A tryptophan in a surface loop is the most distinctive residue of this site on 2-amino-4-hydroxy-6-hydroxymethyldihydropteridine pyrophosphokinase, a folate-pathway enzyme from Hellea sp. The binder is a 116-residue nanobody (VHH), numbered sequentially along its chain. Nothing here is measured in a lab: the structures are predictions, and each effect is judged by the prediction model's score for the interface.

Target sequence: MLKSKKIYIAFGANLDNPKVTFKSVISELRKYNIEIIKFSNLWASPAWPEGSCQPDYINACAEIFYHGSDISLLKLLHTVENCFGRKRTVKNESRSIDLDILDFHSKHIIHENGLILPHPRMQNRAFVLLPLKEVASSWRDPVSGLSIDDLICKLPESDVLNTVSLGPLF

Starting nanobody: QVQLVESGGGLVRTGGSLRLSCAASGSIFSMYRAKWYRQAPGLQREWIATIKSYGGLNYASSVEGRFTGSRENEETVYLYLNNLEPEDTAVYYCEVSFFFGRTSYWGQGTQVTVSS

Folding the sequences together gives this model.
């Protein structure tokens, strides 16, 4: 039986200029032989806590090409995150970029270091599933067997409505 | 309002050990990610470790094998510092983000001093 070789990662940021930042992140990933195959639109959702002065959070998903293991990818993603450090702008609050592995070859993987794939929280939020649908419309959760559309249908209506497309990165 | 408190720093001899903690209050959401950094006087802030709830643990090469991160519960993470050397002297900071909130928060830091 052929297994999927596709890998999906999530981008998240609440930085001043997420489009410029995401383009720079993609360039940095290329240095580690991580190539973008497909990239979603950018999606905005409200920052938490409500009433904070933080900008909206911006999310995207990508299908990538990468020859190495899920553990080596995790280390590289953490390295790239750290290259894009953050300034302390408000006491107890700051801005960040996050890179997460969502799915690795459609396998259910549990590592001793705490890595769990597919990412166990991805099915709970519109800011992950809406961009993921744009790059992986035929993807099915290997744990539940549910399609992307099935998962989106299970979301609270307000989560979907508050998550809006800002268009493509490029 | 979310409050972060780092603690567990102090004075220790070379070869000693400390346990740093980073405790959060004021959030109704589970902690998603904690990162540990350190900054020695006159130097740039250095990333040490990352603890993600479902994204695993990762360490900087300068501390791998000596430092160990762990999550106590949804509000508290630890960094165990073993085989400490004078070069480990620094203020140690944690940065924490929570699920669904996606905002990161910093504590004020805890001083670690390693004597010969």

In the starting model, that tryptophan, W48, lies against the binder's V2 and F29. The binder's R33, K35 and K52 pair with an acidic patch made of the target's E81, D98 and D100. Each variant is built on the parent sequence, the best design up to that point, and compared with it.

The variant with N58Q and S104W is inferior by the score. In the parent sequence, N58 of CDR2 rests on the target's helical K75 and H78, while S104 of CDR3 hydrogen-bonds to the target's S96 and pairs backbones with S94. Tryptophan may be too bulky for that close polar fit, but the variant has no reliable pose in which to check this.

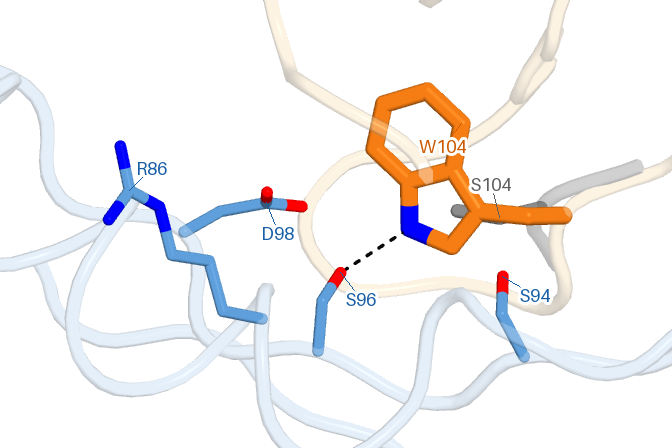
S104W beside the target's R86, S94, S96 and D98, with the old side chain in gray, the new one in orange and target residues in blue. Only one of the repeated predictions is pictured each time, with dashes for its possible hydrogen bonds; the text counts only contacts that most of the models share.

G56D, N58I, F99L and R102E together give a variant that the score rates far inferior. Binder R102 normally hydrogen-bonds to the target's S45 and P46 backbone and lies against Y57 and F127. Glutamate is shorter and cannot donate those bonds, which probably outweighs any relief from the like charge of target R125. Binder F99 also gives up the ring that rests on target R121. With no dependable model of the complex, the blame cannot be divided.

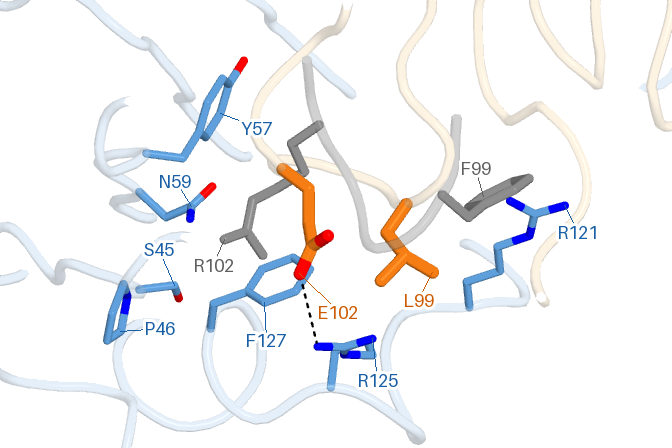
R102E and F99L, with the target's S45, P46, Y57, R121, R125 and F127.

Combining Y32F, Y54T, N58P and S104D is far inferior by the score, and the binder is not placed with confidence. Phenylalanine lacks the hydroxyl with which Y32 of CDR1 can bond to target D100. Threonine is too small to cover the target's I116, H119, P120 and R121 as Y54 of CDR2 does, and proline may distort the backbone at position 58.

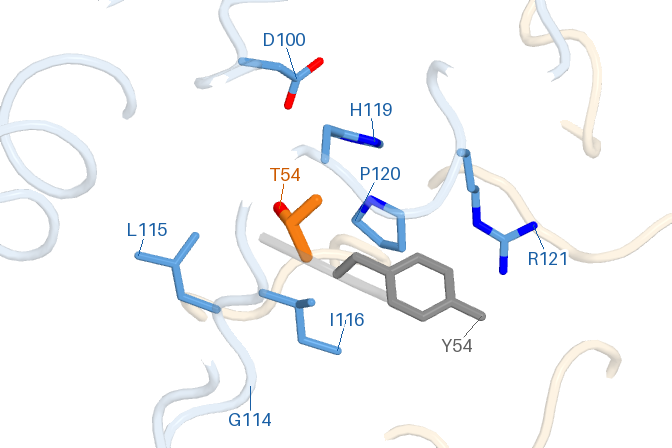
Y54T near the target's I116, H119, P120 and R121.

With Y54I and S104H, the result is again far inferior, with no trustworthy pose. Isoleucine keeps binder position 54 hydrophobic but offers no flat ring to the target's H119, P120 and R121. Two poor results suggest that the ring matters, although both variants also put a larger or charged residue at binder position 104.

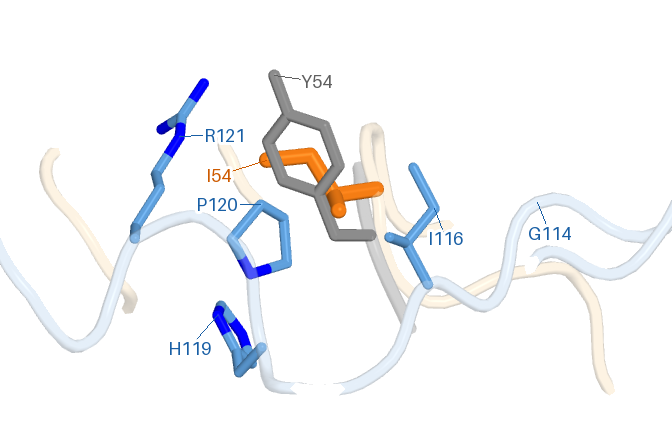
Y54I facing the target's G114, I116, H119, P120 and R121.

The pair S53A and E95L scores as inferior. Binder S53 only grazes target G114, and binder E95 is at the fringe of the target's R86, S94 and S96. Leucine removes a negative charge near an arginine, but such light contacts explain little, and the variant's pose is uncertain.

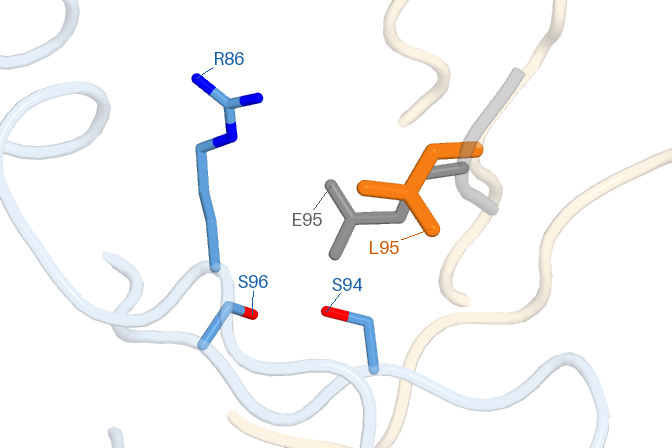
E95L alongside the target's R86, S94 and S96.

Substituting I28F and R33K in CDR1 yields an inferior score. Binder I28 has no consistent target contact in the parent sequence, whereas R33 forms a salt bridge with target D98. Lysine keeps the charge needed for that bridge, so the contacts give no clear cause, and the model does not settle on a pose.

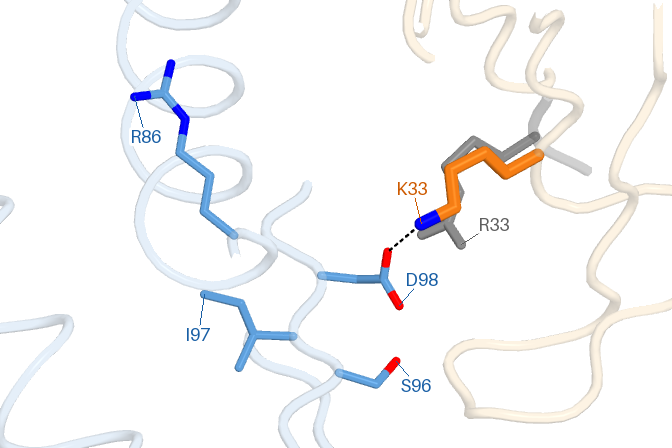
R33K with the target's R86, S96, I97 and D98.

L57I with G101S is also inferior by the score and lacks a credible pose. Binder L57 bonds to target N113 through the backbone, which isoleucine could in principle do too. Binder G101 just brushes target W48, and serine might restrict the CDR3 turn there, though that is a guess.

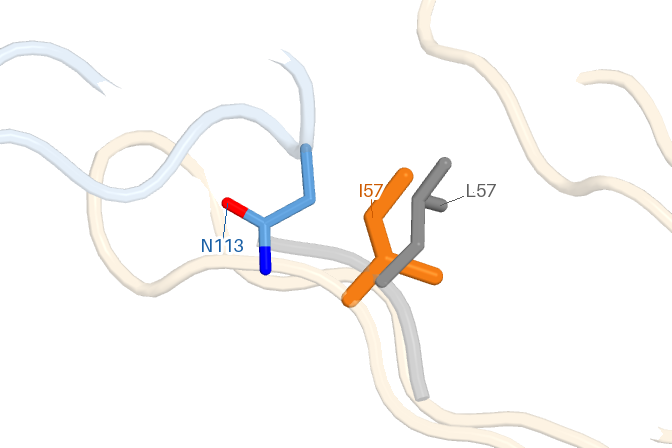
L57I next to the target's N113.

The variant carrying Y32I and R102N comes out far inferior. Isoleucine cannot hydrogen-bond to target D100, and asparagine is probably too short to reach the target's S45 while covering Y57 and F127. No reliable pose emerges. Since R102N adds no negative charge, arginine's length and shape may be what both replacements at this position lack.

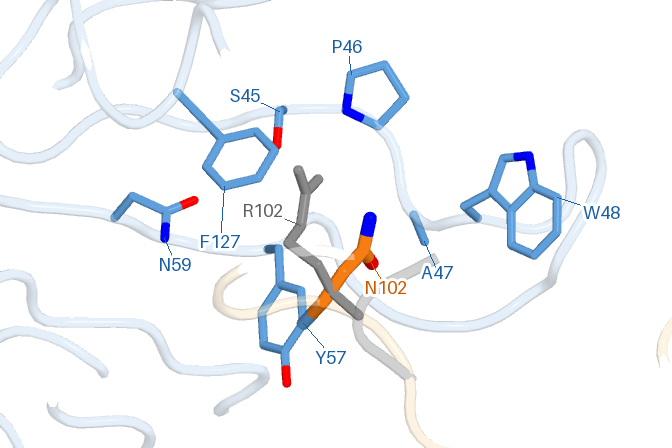
R102N among the target's S45, P46, W48, Y57, N59 and F127.

N58F and T103G make a variant that is superior by the score. Binder F58 keeps the asparagine's contacts with the target's K75 and H78 and extends to L74. A nonpolar ring plausibly suits this helix face, which offers a leucine, a lysine's aliphatic stem and a histidine ring. Binder G103 loses the threonine's hydrogen bond to the target's W48 backbone and its packing on Q54 and E93, and only skims N14 and Y57. It may instead let CDR3 relax, and neither substitution is tested alone.

The rest of the interface shifts too. Binder W47 now packs on target H78, binder T50 hydrogen-bonds to it, and framework E74 pairs with target R121. The binder's K35 loses its salt bridge to target E81, and its L57 loses the bond to target N113. Both substitutions enter the parent sequence.

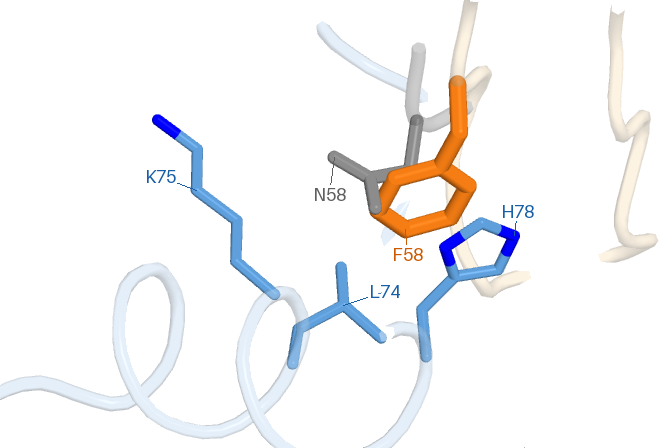
N58F against the target's L74, K75 and H78.

R33N together with F100V is inferior to this new parent sequence by the score. Binder N33 hardly reaches target D98, so the salt bridge is gone. Binder F100 by now packs on the target's A10, D100 and F127, whereas the smaller valine rests on target D98 and makes a backbone hydrogen bond to N59. Binder K52 also loses its bond to the target's L99 backbone, and binder Y54 slips off I116. Less charge and less nonpolar bulk are both likely costs.

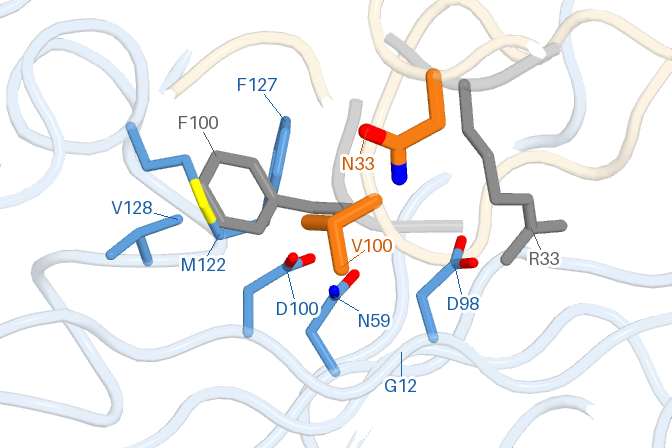
F100V and R33N, with the target's N59, D98, D100, M122, F127 and V128.

For G56S and F58H, the score is far inferior, and the predicted placement is unreliable. Histidine keeps a ring at binder position 58, but a smaller, more polar one that may cover the target's L74, K75 and H78 poorly. Binder G56 has only a glancing contact with target N113, yet CDR2 may depend on its backbone freedom.

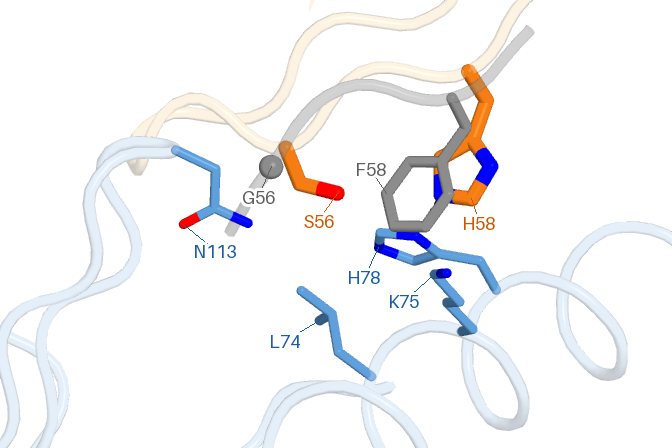
F58H and G56S near the target's L74, K75, H78 and N113.

The substitutions G56L and F99K likewise rate as far inferior, with no convincing pose. Binder F99 lies on the target's H119 and R121, where lysine would bring positive charge to an already basic surface. Acidic, small polar and hydrophobic replacements for binder G56 have each appeared in a much poorer variant, which hints that this turn needs glycine.

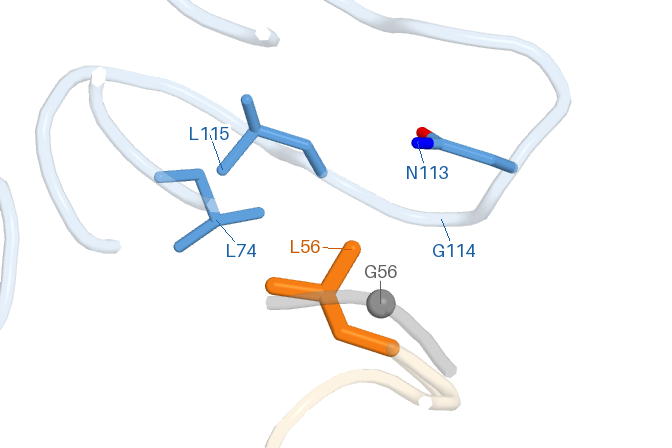
G56L beside the target's L74, N113, G114 and L115.

With R33K and S53E, the variant is superior by the score. Binder K33 bridges both E81 and D98 of the target, where arginine reached only D98. Binder E53 forms a salt bridge with target R121, whereas serine had no stable contact. Framework E74 loses its own bridge to that arginine, and binder F99 gains packing on target R125. Better charge pairing is the likely reason for the gain. R33K also appeared in an inferior variant with I28F, so its value may depend on context. Both substitutions are carried forward.

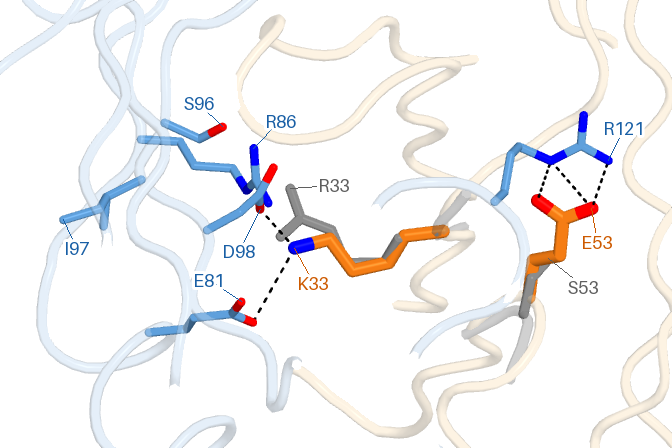
R33K and S53E with the target's E81, D98 and R121.

Introducing F58K, F98K, F99Q and F100L proves far inferior by the score. Three of these binder rings touch the target in the parent sequence: F58 on the L74 to H78 helix face, F99 on W48 and R125, and F100 on A10, D100 and F127. Binder F98 has no persistent contact. Losing so much aromatic surface, and placing lysine near target K75, could explain why the model finds no firm pose.

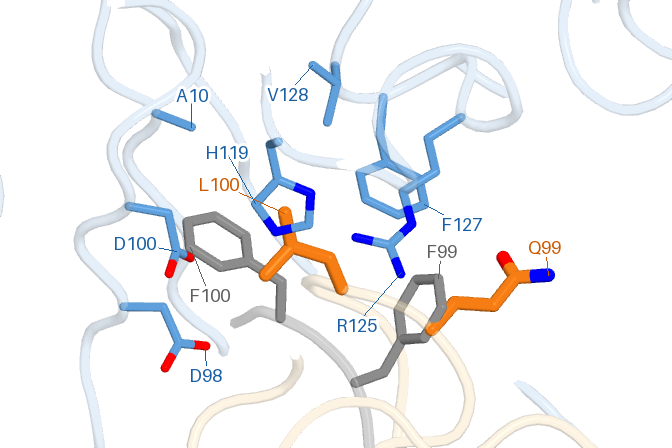
F100L and F99Q, with the target's A10, D100, H119, R125 and F127.

The set S27N, L57I, F99S and S104T is superior by the score. Binder S99 trades packing on the target's W48 and R125 for a hydrogen bond to R125, so this position does not require a ring. Binder T104 packs on target S94, which serine by now only grazed, and its extra methyl may fill the gap without crowding. Binder N27 gains a faint contact with target W48, and I57 stays as marginal to target N113 as leucine was. Binder V2 regains its packing on W48, and framework E74 again pairs with target R121. All four substitutions are kept, with the credit shared.

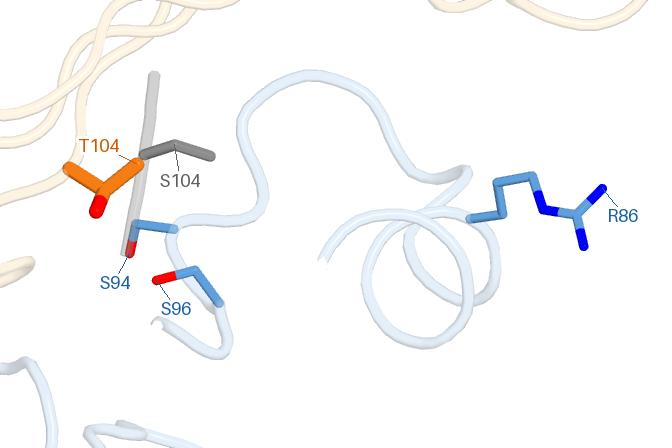
S104T near the target's R86, S94 and S96.

This variant is the best overall, far superior to the starting nanobody by the score, although its predicted interface is only moderately confident. It carries S27N, R33K, S53E, L57I, N58F, F99S, T103G and S104T.

Final nanobody: QVQLVESGGGLVRTGGSLRLSCAASGNIFSMYKAKWYRQAPGLQREWIATIKEYGGIFYASSVEGRFTGSRENEETVYLYLNNLEPEDTAVYYCEVSFSFGRGTYWGQGTQVTVSS

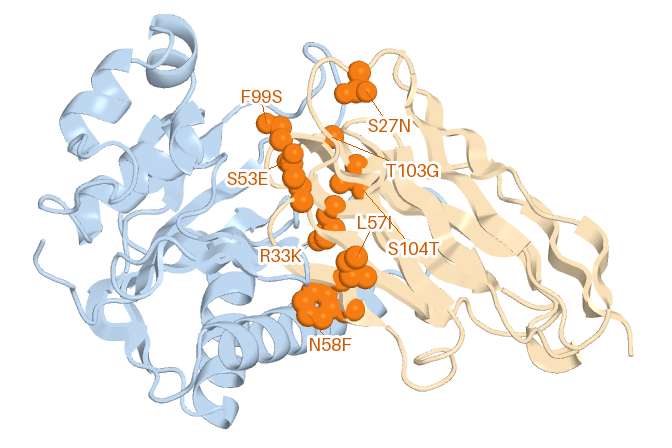
The whole final complex, with the target in pale blue, the binder in pale orange and the side chains that differ from the start as orange spheres.

For this target, the predictions favor lysines at binder positions 33 and 52 against the acidic E81, D98 and D100, with binder Y32 also bonding to D100. They favor glutamate at binder position 53 opposite target R121. Aromatic side chains suit three surfaces: binder Y54 on the target's I116 and H119 to R121, binder F58 on its L74, K75 and H78, and binder F100 among its H119, R121, M122, F127 and V128. Binder R102 spans the target's S45, N59, Y57 and F127. Target W48 is surrounded by the binder's V2, I28, F29, F98 and Y105, and bonds to the backbone of binder G103. Small hydroxyl side chains fit binder positions 99 and 104.

The predictions disfavor replacing the binder's Y32, G56 or R102, shrinking its rings at 54, 58 or 100, and removing its positive charge at 33. They also argue against lysine at binder position 99 and bulky or charged residues at 104. Every variant combines substitutions, so each of these preferences is an inference.